# Tuning a nanobody against a phage head closure protein

The target is a phage head closure protein from Sphingomonas, or possibly one domain of it.

Target sequence: MKRGKGLSSRLNNEIEIVRKVETDTGTGGSTESWQVLAKVPAEVICLSGREVLTEKVLQGIRVYRITIRHRTDVSEECQVRYGDEDLNIRAALDPKGQREETVILADTDGALPTR

The binder is a 126-residue nanobody, numbered sequentially rather than by an antibody scheme.

Starting sequence: QVQLQESGGGLVQAGGSLRLSCAASGNTSNILETGWYRQAPGKERELVASIGKYGTTNYADSVKGRFTISRDNAKNTVYLQMNSLKPEDTAVYYCAAREFKIDLERLGYVEIGLYWGQGTQVTVSS

Modelled complex:
């Protein structure tokens, strides 16, 4: 039986974390764009077909658990880019409280195109 | 605890339209996905369309381009607009809502409820 691996060996994928930025047009209006906060190594696990939830599959939404090295600037206002998918962040957690990792729960529901 | 009430079914001629409504009552804050299913006599229940809490939609191939699912959050009501109806659309239509919570121990989503309405008959005559 294989024990769980350390964090660095689990971060075998890459994601981008993005946030919406509004730019003043100088005429009282604004425009919106997406700014990349970070491109980081990540563990990406699709929960929709894999773990305790596999028997009760959501019909049109894919759900992911994403693990990265700890950061404090990731929130529900951000989106994740993973490959061709844009994901909304539903939670960003430090489950052990040790400031070693951040676990992001994210899904495709309502995600805006960021490119 | 969530209760669902379907309405809007009936008899319609082929090529016609109907709009089904699924009104939800109770605590709907954790309903992540609501869908319409249908079951014709002697057939298995099948997904017709679904809509996520934040608006992502999904459709069965047999209804794409003819049916539209939508939601009015103020009324806690999900709609299925059915256009260009065919006799093979004849079935009892059921609304279903899937309740999920974020589980901090499992670090994921956990389904905590699946709720069904009583069904509404749609009959499409040739």
């Amino acid at each position: 039986m294989k024990r769980g691996k350390g964090l660095s060996s689990r971060l075998n994928n890459e994601i981008e974390i993005v946030r919406k930025v509004e730019t003043d047009t100088g005429t009282g209006g604004s425009t919106e764009s997406w700014q990349v906060l970070a491109k980081v190594p990540a563990e990406v696990i699709c929960l929709s077909g894999r773990e305790v939830l596999t028997e009760k599959v959501l019909q049109g939404i894919r759900v992911y658990r994403i693990t990265i090295r700890h950061r404090t600037d990731v929130s529900e206002e951000c989106q994740v880019r993973y490959g061709d998918e844009d994901l909304n962040i539903r939670a960003a957690l430090d489950p052990k409280g040790q400031r070693e990792e951040t676990v992001i729960l994210a899904d495709t529901d309502g995600a805006l195109p960021t490119r | 605890q969530v209760q669902l009430q379907e309405s809007g079914g009936g008899l319609v001629q082929a090529g016609g339209s109907l709009r089904l409504s699924c009104a939800a009552s109770g605590n709907t804050s954790n309903i992540l996905e609501t869908g319409w299913y249908r079951q014709a006599p002697g057939k298995e229940r099948e997904l017709v369309a679904s809509i996520g809490k934040y608006g992502t939609t999904n459709y069965a191939d047999s209804v794409k381009g003819r049916f539209t699912i939508s939601r009015d959050n103020a009324k806690n009501t999900v709609y299925l607009q059915m256009n260009s109806l065919k006799p093979e659309d004849t079935a009892v239509y059921y609304c279903a809502a899937r309740e999920f919570k974020i589980d901090l121990e499992r670090l994921g989503y956990v389904e905590i409820g699946l709720y069904w309405g009583q069904g509404t008959q749609v009959t499409v005559s040739s």

The site spans a target loop around L58 and Q59, strands carrying R65, R90 and L93, and a second loop around D109. The nanobody's CDR1 meets the first loop, CDR2 mainly the second, and CDR3 lies across the strands. All structures and outcomes here are computed predictions, untested by experiment. Each mutant is made from, and compared with, the working design, meaning the best so far.

## 1. L32Y, K53L and Y109F

In the binder, L32 rests on target L58, and the K53 backbone hydrogen-bonds to target D109. Binder Y109 lies against target V63 and R90 and hydrogen-bonds to D107. The mutant is predicted to be strongly deleterious, with no reliable binding pose. Phenylalanine lacks tyrosine's hydroxyl, a plausible cost, but any of the three mutations could be responsible.

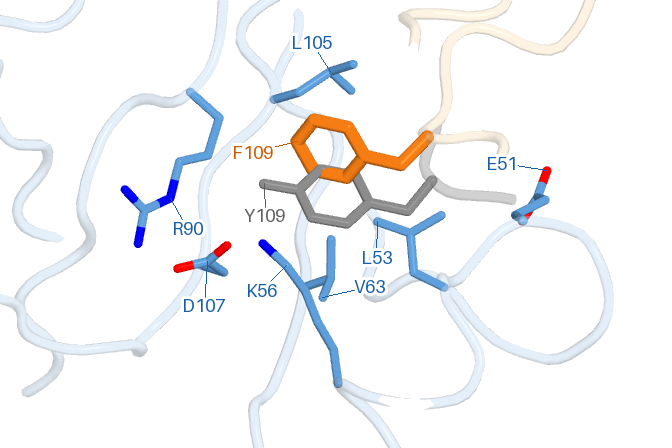
Y109F near target V63, R90 and D107, with the old side chain gray, the new one orange and target residues blue. The close-ups each come from a single predicted structure, whose polar contacts are dashed; the description keeps to bonds found in a majority of the models.

## 2. R98P, L107D and G108L

Within CDR3, R98 grazes target V57 and Q59, and G108 grazes target L47 and L105. L107 contacts target P95 and V103, with a backbone hydrogen bond to R65. The predicted effect is severely deleterious, leaving the complex uncertain. Aspartate may be poorly suited to nonpolar neighbors, and proline could distort the loop.

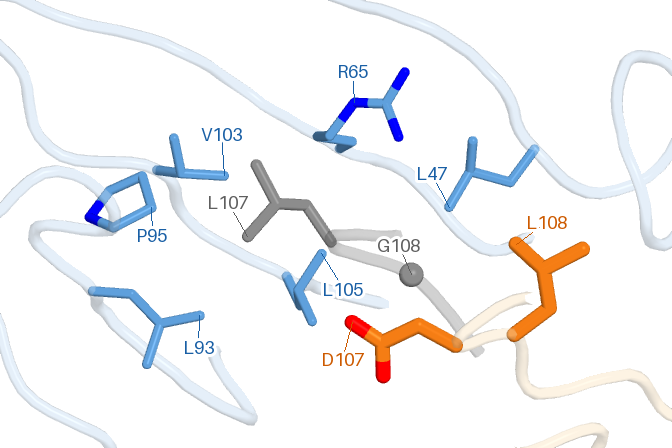
L107D and G108L overlaid on the earlier pose, near target R65, P95, V103 and L105.

## 3. Y54R, T56I and I102M

Binder Y54 leans on target R90 and D109, T56 hydrogen-bonds to target T108, D109 and G110, and I102 touches R90. This combination is predicted to be highly deleterious, and no dependable pose emerges. Arginine might repel R90, while isoleucine cannot form side-chain hydrogen bonds; neither explanation is isolated.

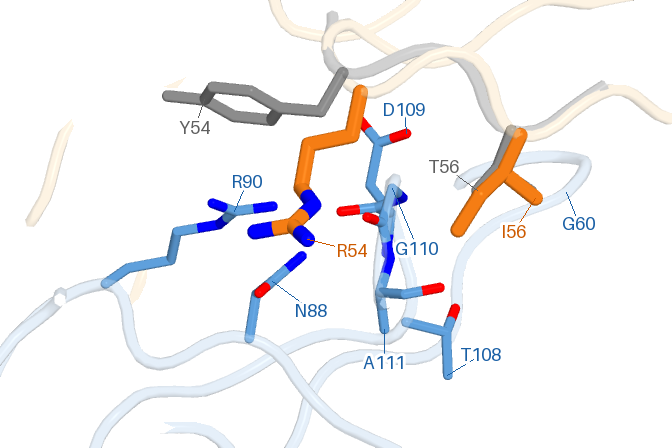
Y54R and T56I overlaid on the earlier pose, near target R90, T108, D109 and G110.

## 4. Y109I

Here only binder Y109 changes, the CDR3 residue touching target V63, R90 and D107. Isoleucine is predicted to be strongly deleterious, with no convincing placement of the nanobody. Hydrophobicity alone seems insufficient: tyrosine supplies both a flat packing surface and a hydroxyl for D107.

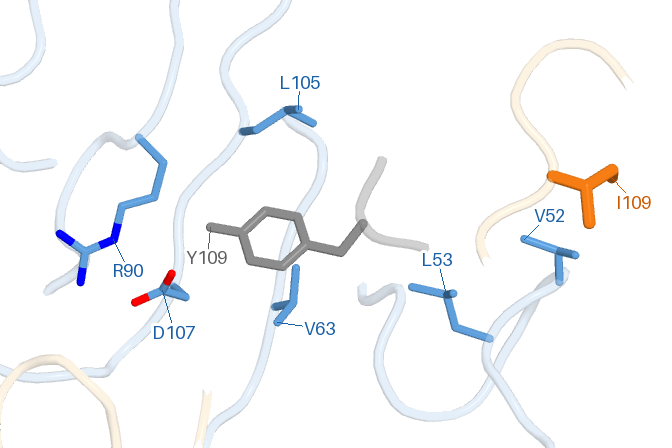
Y109I overlaid on the earlier pose, near target V63, R90 and D107.

## 5. Y54W

Y54 in CDR2 sits against target R90 and D109, hydrogen-bonding to the latter through its backbone. Although aromatic too, tryptophan is predicted to be severely deleterious, leaving the pose unresolved. Its differently shaped ring system may disturb the fit that positions this backbone.

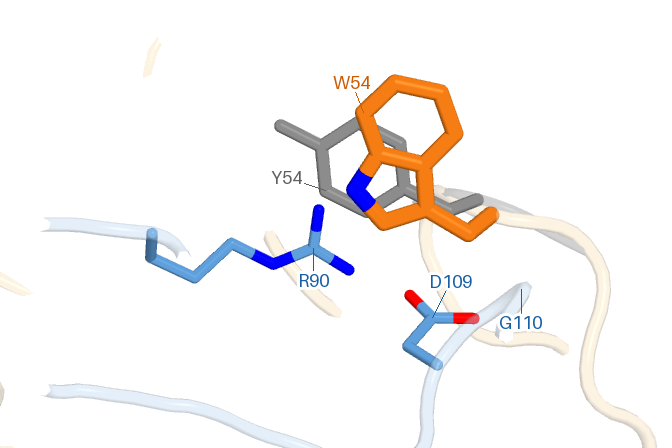
Y54W overlaid on the earlier pose, near target R90, D109 and G110.

## 6. Y54F, Y109I and E111K

This mutant alters the binder tyrosines facing target R90 and reverses the charge of E111, which contacts target K56. It is predicted to be highly deleterious and yields no trustworthy pose. Two facing lysines could repel, but Y109I already has this effect alone, so little can be learned about its companions.

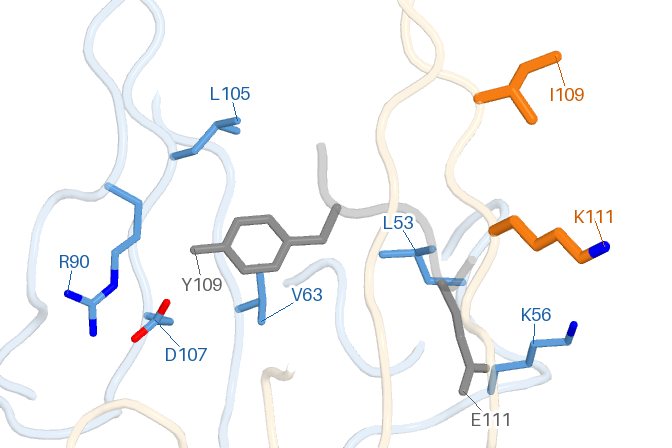
Y109I and E111K overlaid on the earlier pose, near target K56, V63, R90 and D107.

## 7. E33L, T56N and L104A

Binder E33 contacts target L58, Q59 and I61 and hydrogen-bonds to the Q59 and G60 backbone. T56 bonds to the target's D109 loop, and L104 covers target L93. Together the mutations are predicted to be strongly deleterious, though a pose survives.

L33 now meets only V57, and A104 scarcely reaches L93. N56 keeps its backbone bond to D109 and gains a bond to G60, but loses the rest. Binder L107 gains packing against R65, while N58 loses its bond to Q59. The cost probably reflects several weakened contacts.

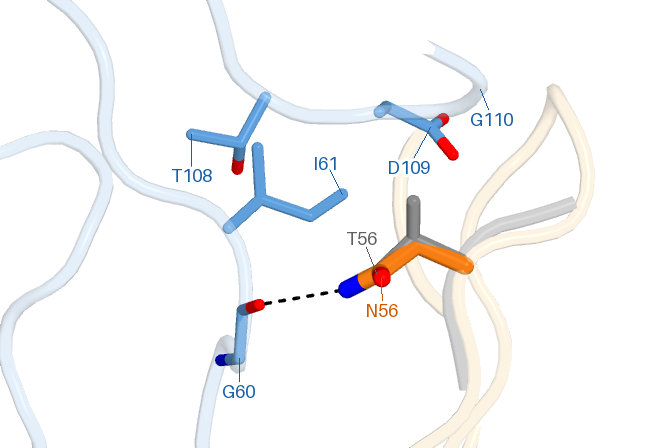
T56N near target G60, T108, D109 and G110.

## 8. E33F, L107M and L114T

Binder E33 faces the target's Q59 loop, L107 touches target R65, P95 and V103, and L114 makes no steady contact. The mutant is predicted to be beneficial and becomes the working design.

F33 preserves packing with L58, Q59 and I61 without glutamate's hydrogen bonds. M107 spreads across R65, A91, L93, V103, I104 and L105, while T114 stays clear of the target. Binder Y37 and S50 now engage Q59, and T56 reaches I61, although T56 and N58 give up bonds to the target backbone. Broader packing may outweigh those losses, but this mutant cannot apportion credit.

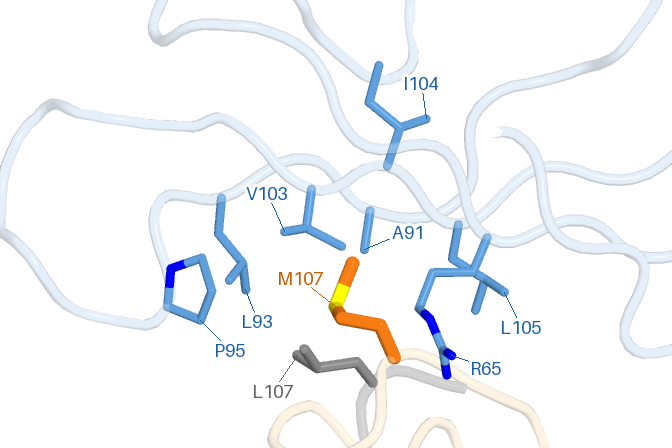
L107M near target R65, A91, L93, V103, I104 and L105.

## 9. Y54L

Binder Y54 still contacts target R90 and D109. Replacing it with leucine is predicted to be severely deleterious, with no credible pose. Since a larger aromatic and a smaller aliphatic residue both fare badly, tyrosine's particular shape or polarity appears to matter.

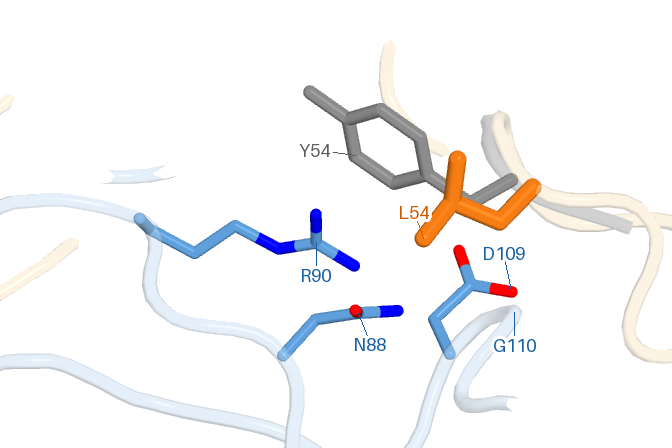
Y54L overlaid on the earlier pose, near target R90 and D109.

## 10. G52D

G52 in CDR2 only brushes target D109. Aspartate here is predicted to be strongly deleterious, and the docking becomes uncertain. A likely reason is repulsion between neighboring carboxylates, right where CDR2 anchors itself.

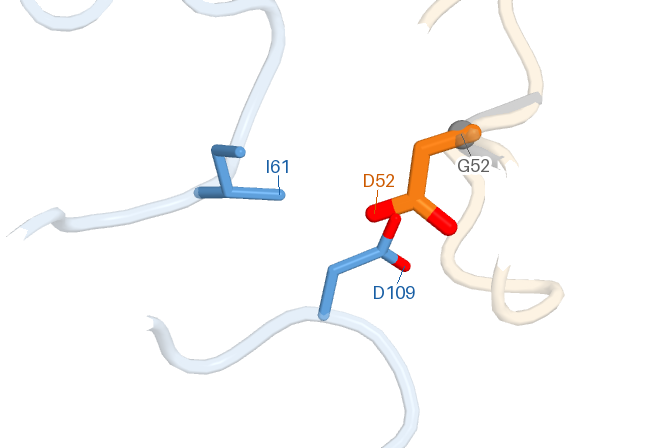
G52D overlaid on the earlier pose, near target I61 and D109.

## 11. G108E

G108 in CDR3 lightly touches target L47 and L105. Glutamate is predicted to be beneficial and is carried into the working design. E108 keeps those faint contacts and adds another with target R65. Attraction to that arginine could help, but such light contacts do not establish the cause.

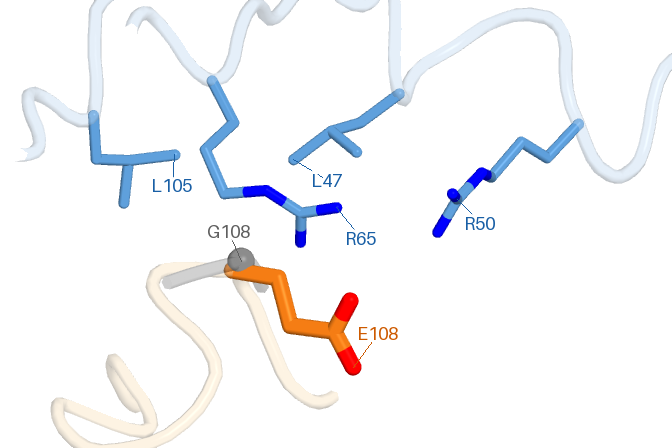
G108E near target L47, R50, R65 and L105.

## 12. F33R, T56G and M107L

Binder F33 lies on target L58, Q59 and I61, T56 contacts I61 and bonds to D109, and M107 covers the strands around V103. The prediction is highly deleterious, without a reliable pose. Arginine brings charge to a largely nonpolar contact and glycine removes threonine's side chain, so several causes are plausible.

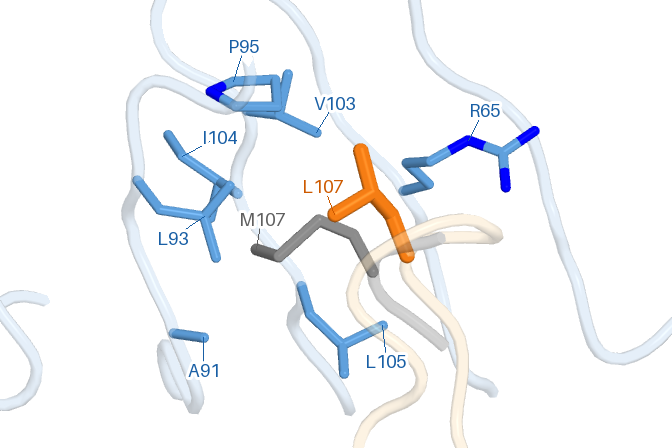
M107L near target R65, L93, V103 and L105.

## 13. M107L

Alone, this mutation restores leucine where binder M107 touches target R65, A91, L93 and V103 through L105. It is predicted to be deleterious. Leucine keeps most partners but loses I104. Elsewhere, binder S50 and R98 lose hydrogen bonds to the Q59 loop, while T56 and Y109 gain some packing. Methionine's longer, unbranched chain probably fits better, supporting its contribution to mutant 8.

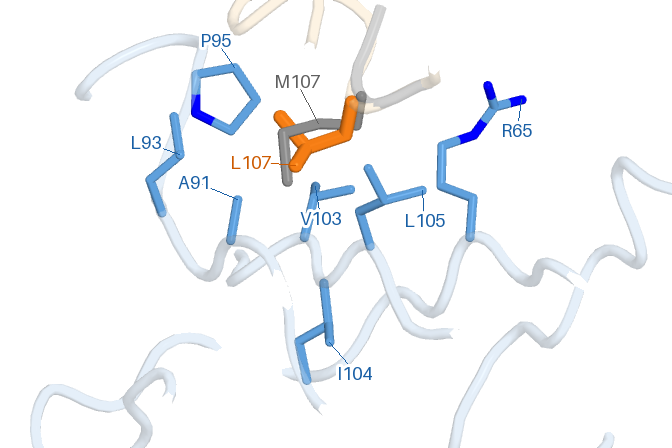
M107L near target A91, L93, V103, I104 and L105.

## 14. F100L, L104F and M107R

In CDR3, F100 rests on target L58, L104 on target L93, and M107 on the adjoining strand surface. These mutations are predicted to be severely deleterious, giving no settled pose. Arginine would put positive charge on a mostly hydrophobic patch beside target R65, though the other substitutions may also disrupt packing.

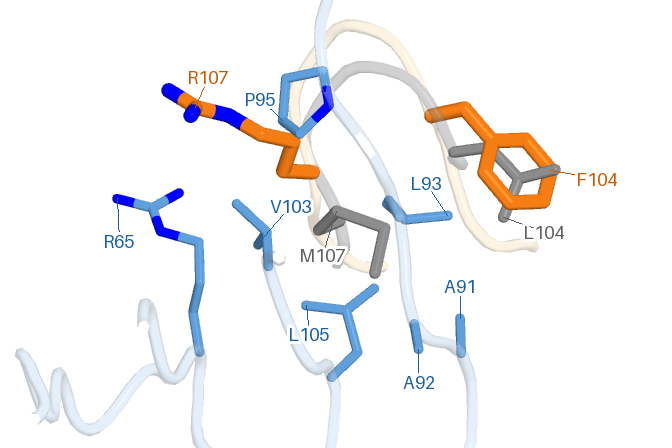
M107R and L104F near target R65, L93, V103 and L105.

## 15. S50T

Binder S50, at the start of CDR2, touches and hydrogen-bonds to target Q59. Threonine is predicted to be roughly neutral, so serine stays. T50 retains the packing but not the hydrogen bond, suggesting that this bond is dispensable or that the extra methyl compensates.

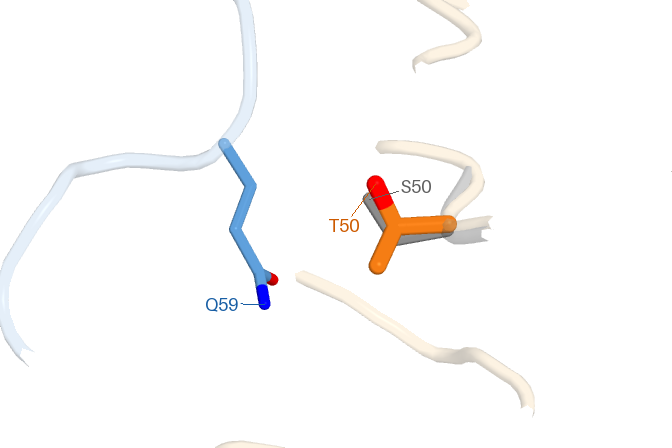
S50T beside target Q59.

## 16. F33L, G52L and I102V

Binder F33 contacts target L58, Q59 and I61, G52 skims D109, and I102 now rests on target L105. The set is predicted to be deleterious.

L52 packs against I61 and D109, and V102 keeps L105. As in mutant 7, L33 meets only V57. Binder Y37 and S50 lose hold of Q59, despite new contacts from L32, T56 and N58. Leucine at 33 may support this loop poorly, though it is never tested alone. The surviving pose also suggests that charge, more than size, explains G52D.

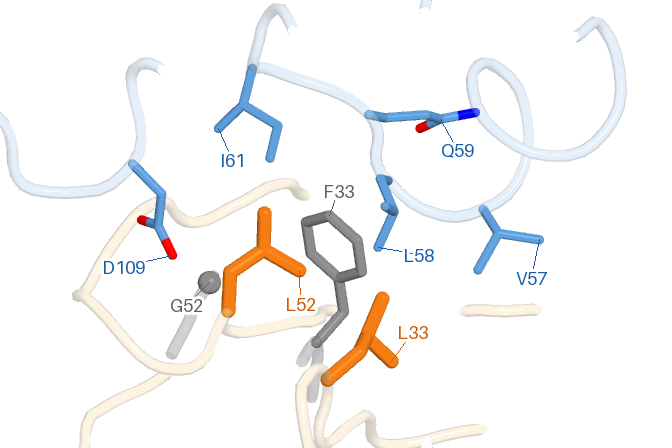
F33L and G52L near target V57, L58, Q59, I61 and D109.

## 17. I102F

I102 in CDR3 packs against target L105. Phenylalanine is predicted to be strongly deleterious, leaving no well-defined pose. Valine maintains this contact in mutant 16, so the ring may simply be too bulky.

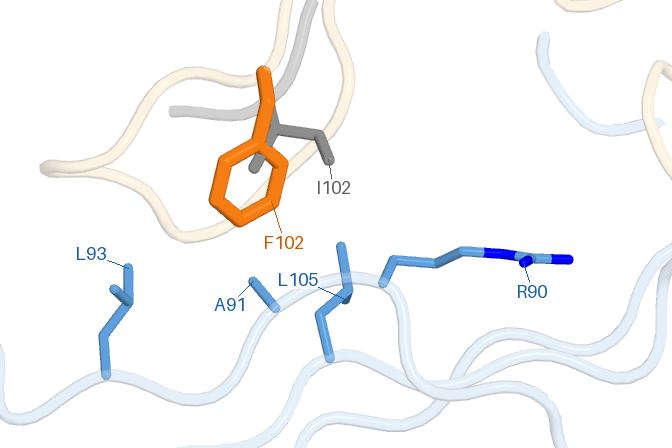
I102F near target R90, A91, L93 and L105.

## What the target wants

The best design is mutant 11, carrying E33F, L107M, G108E and L114T. It is predicted to be far better than the start, with a confidently modelled interface.

Final sequence: QVQLQESGGGLVQAGGSLRLSCAASGNTSNILFTGWYRQAPGKERELVASIGKYGTTNYADSVKGRFTISRDNAKNTVYLQMNSLKPEDTAVYYCAAREFKIDLERMEYVEIGTYWGQGTQVTVSS

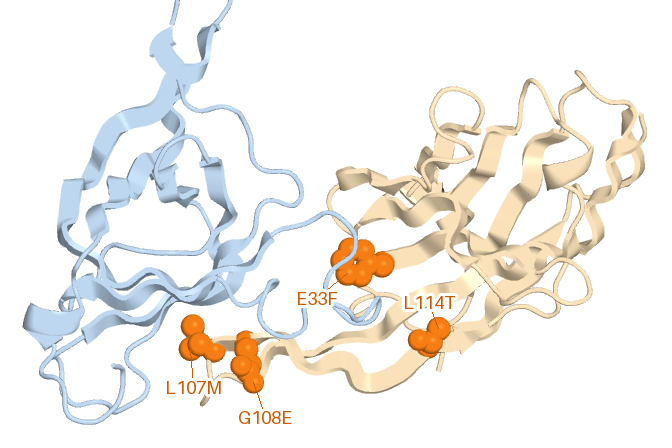
The final complex, with the target pale blue, the binder pale orange and side chains that differ from the start as orange spheres.

On the target's strands, the predictions favor nonpolar binder side chains that fit closely: methionine over leucine at 107, and a compact residue at 102 against target L105. Binder L104 covers L93, while Y109 combines packing on V63 with a hydrogen bond to target D107. Glutamate is favored over glycine at 108, near target R65.

At the target's Q59 loop, the favored design uses binder F33 and F100 for packing, with Y37, S50 and R98 supplying hydrogen bonds; position 50 also accepts threonine. Target D109 is held by the backbone of binder residues 53 to 56 and the T56 hydroxyl, with Y54 resting on R90.

The predictions argue against replacing binder Y54 or Y109, placing an acid at 52, or putting a bulky ring at 102. Charge at 107 and leucine at 33 also look unfavorable, although that evidence comes only from combined mutations.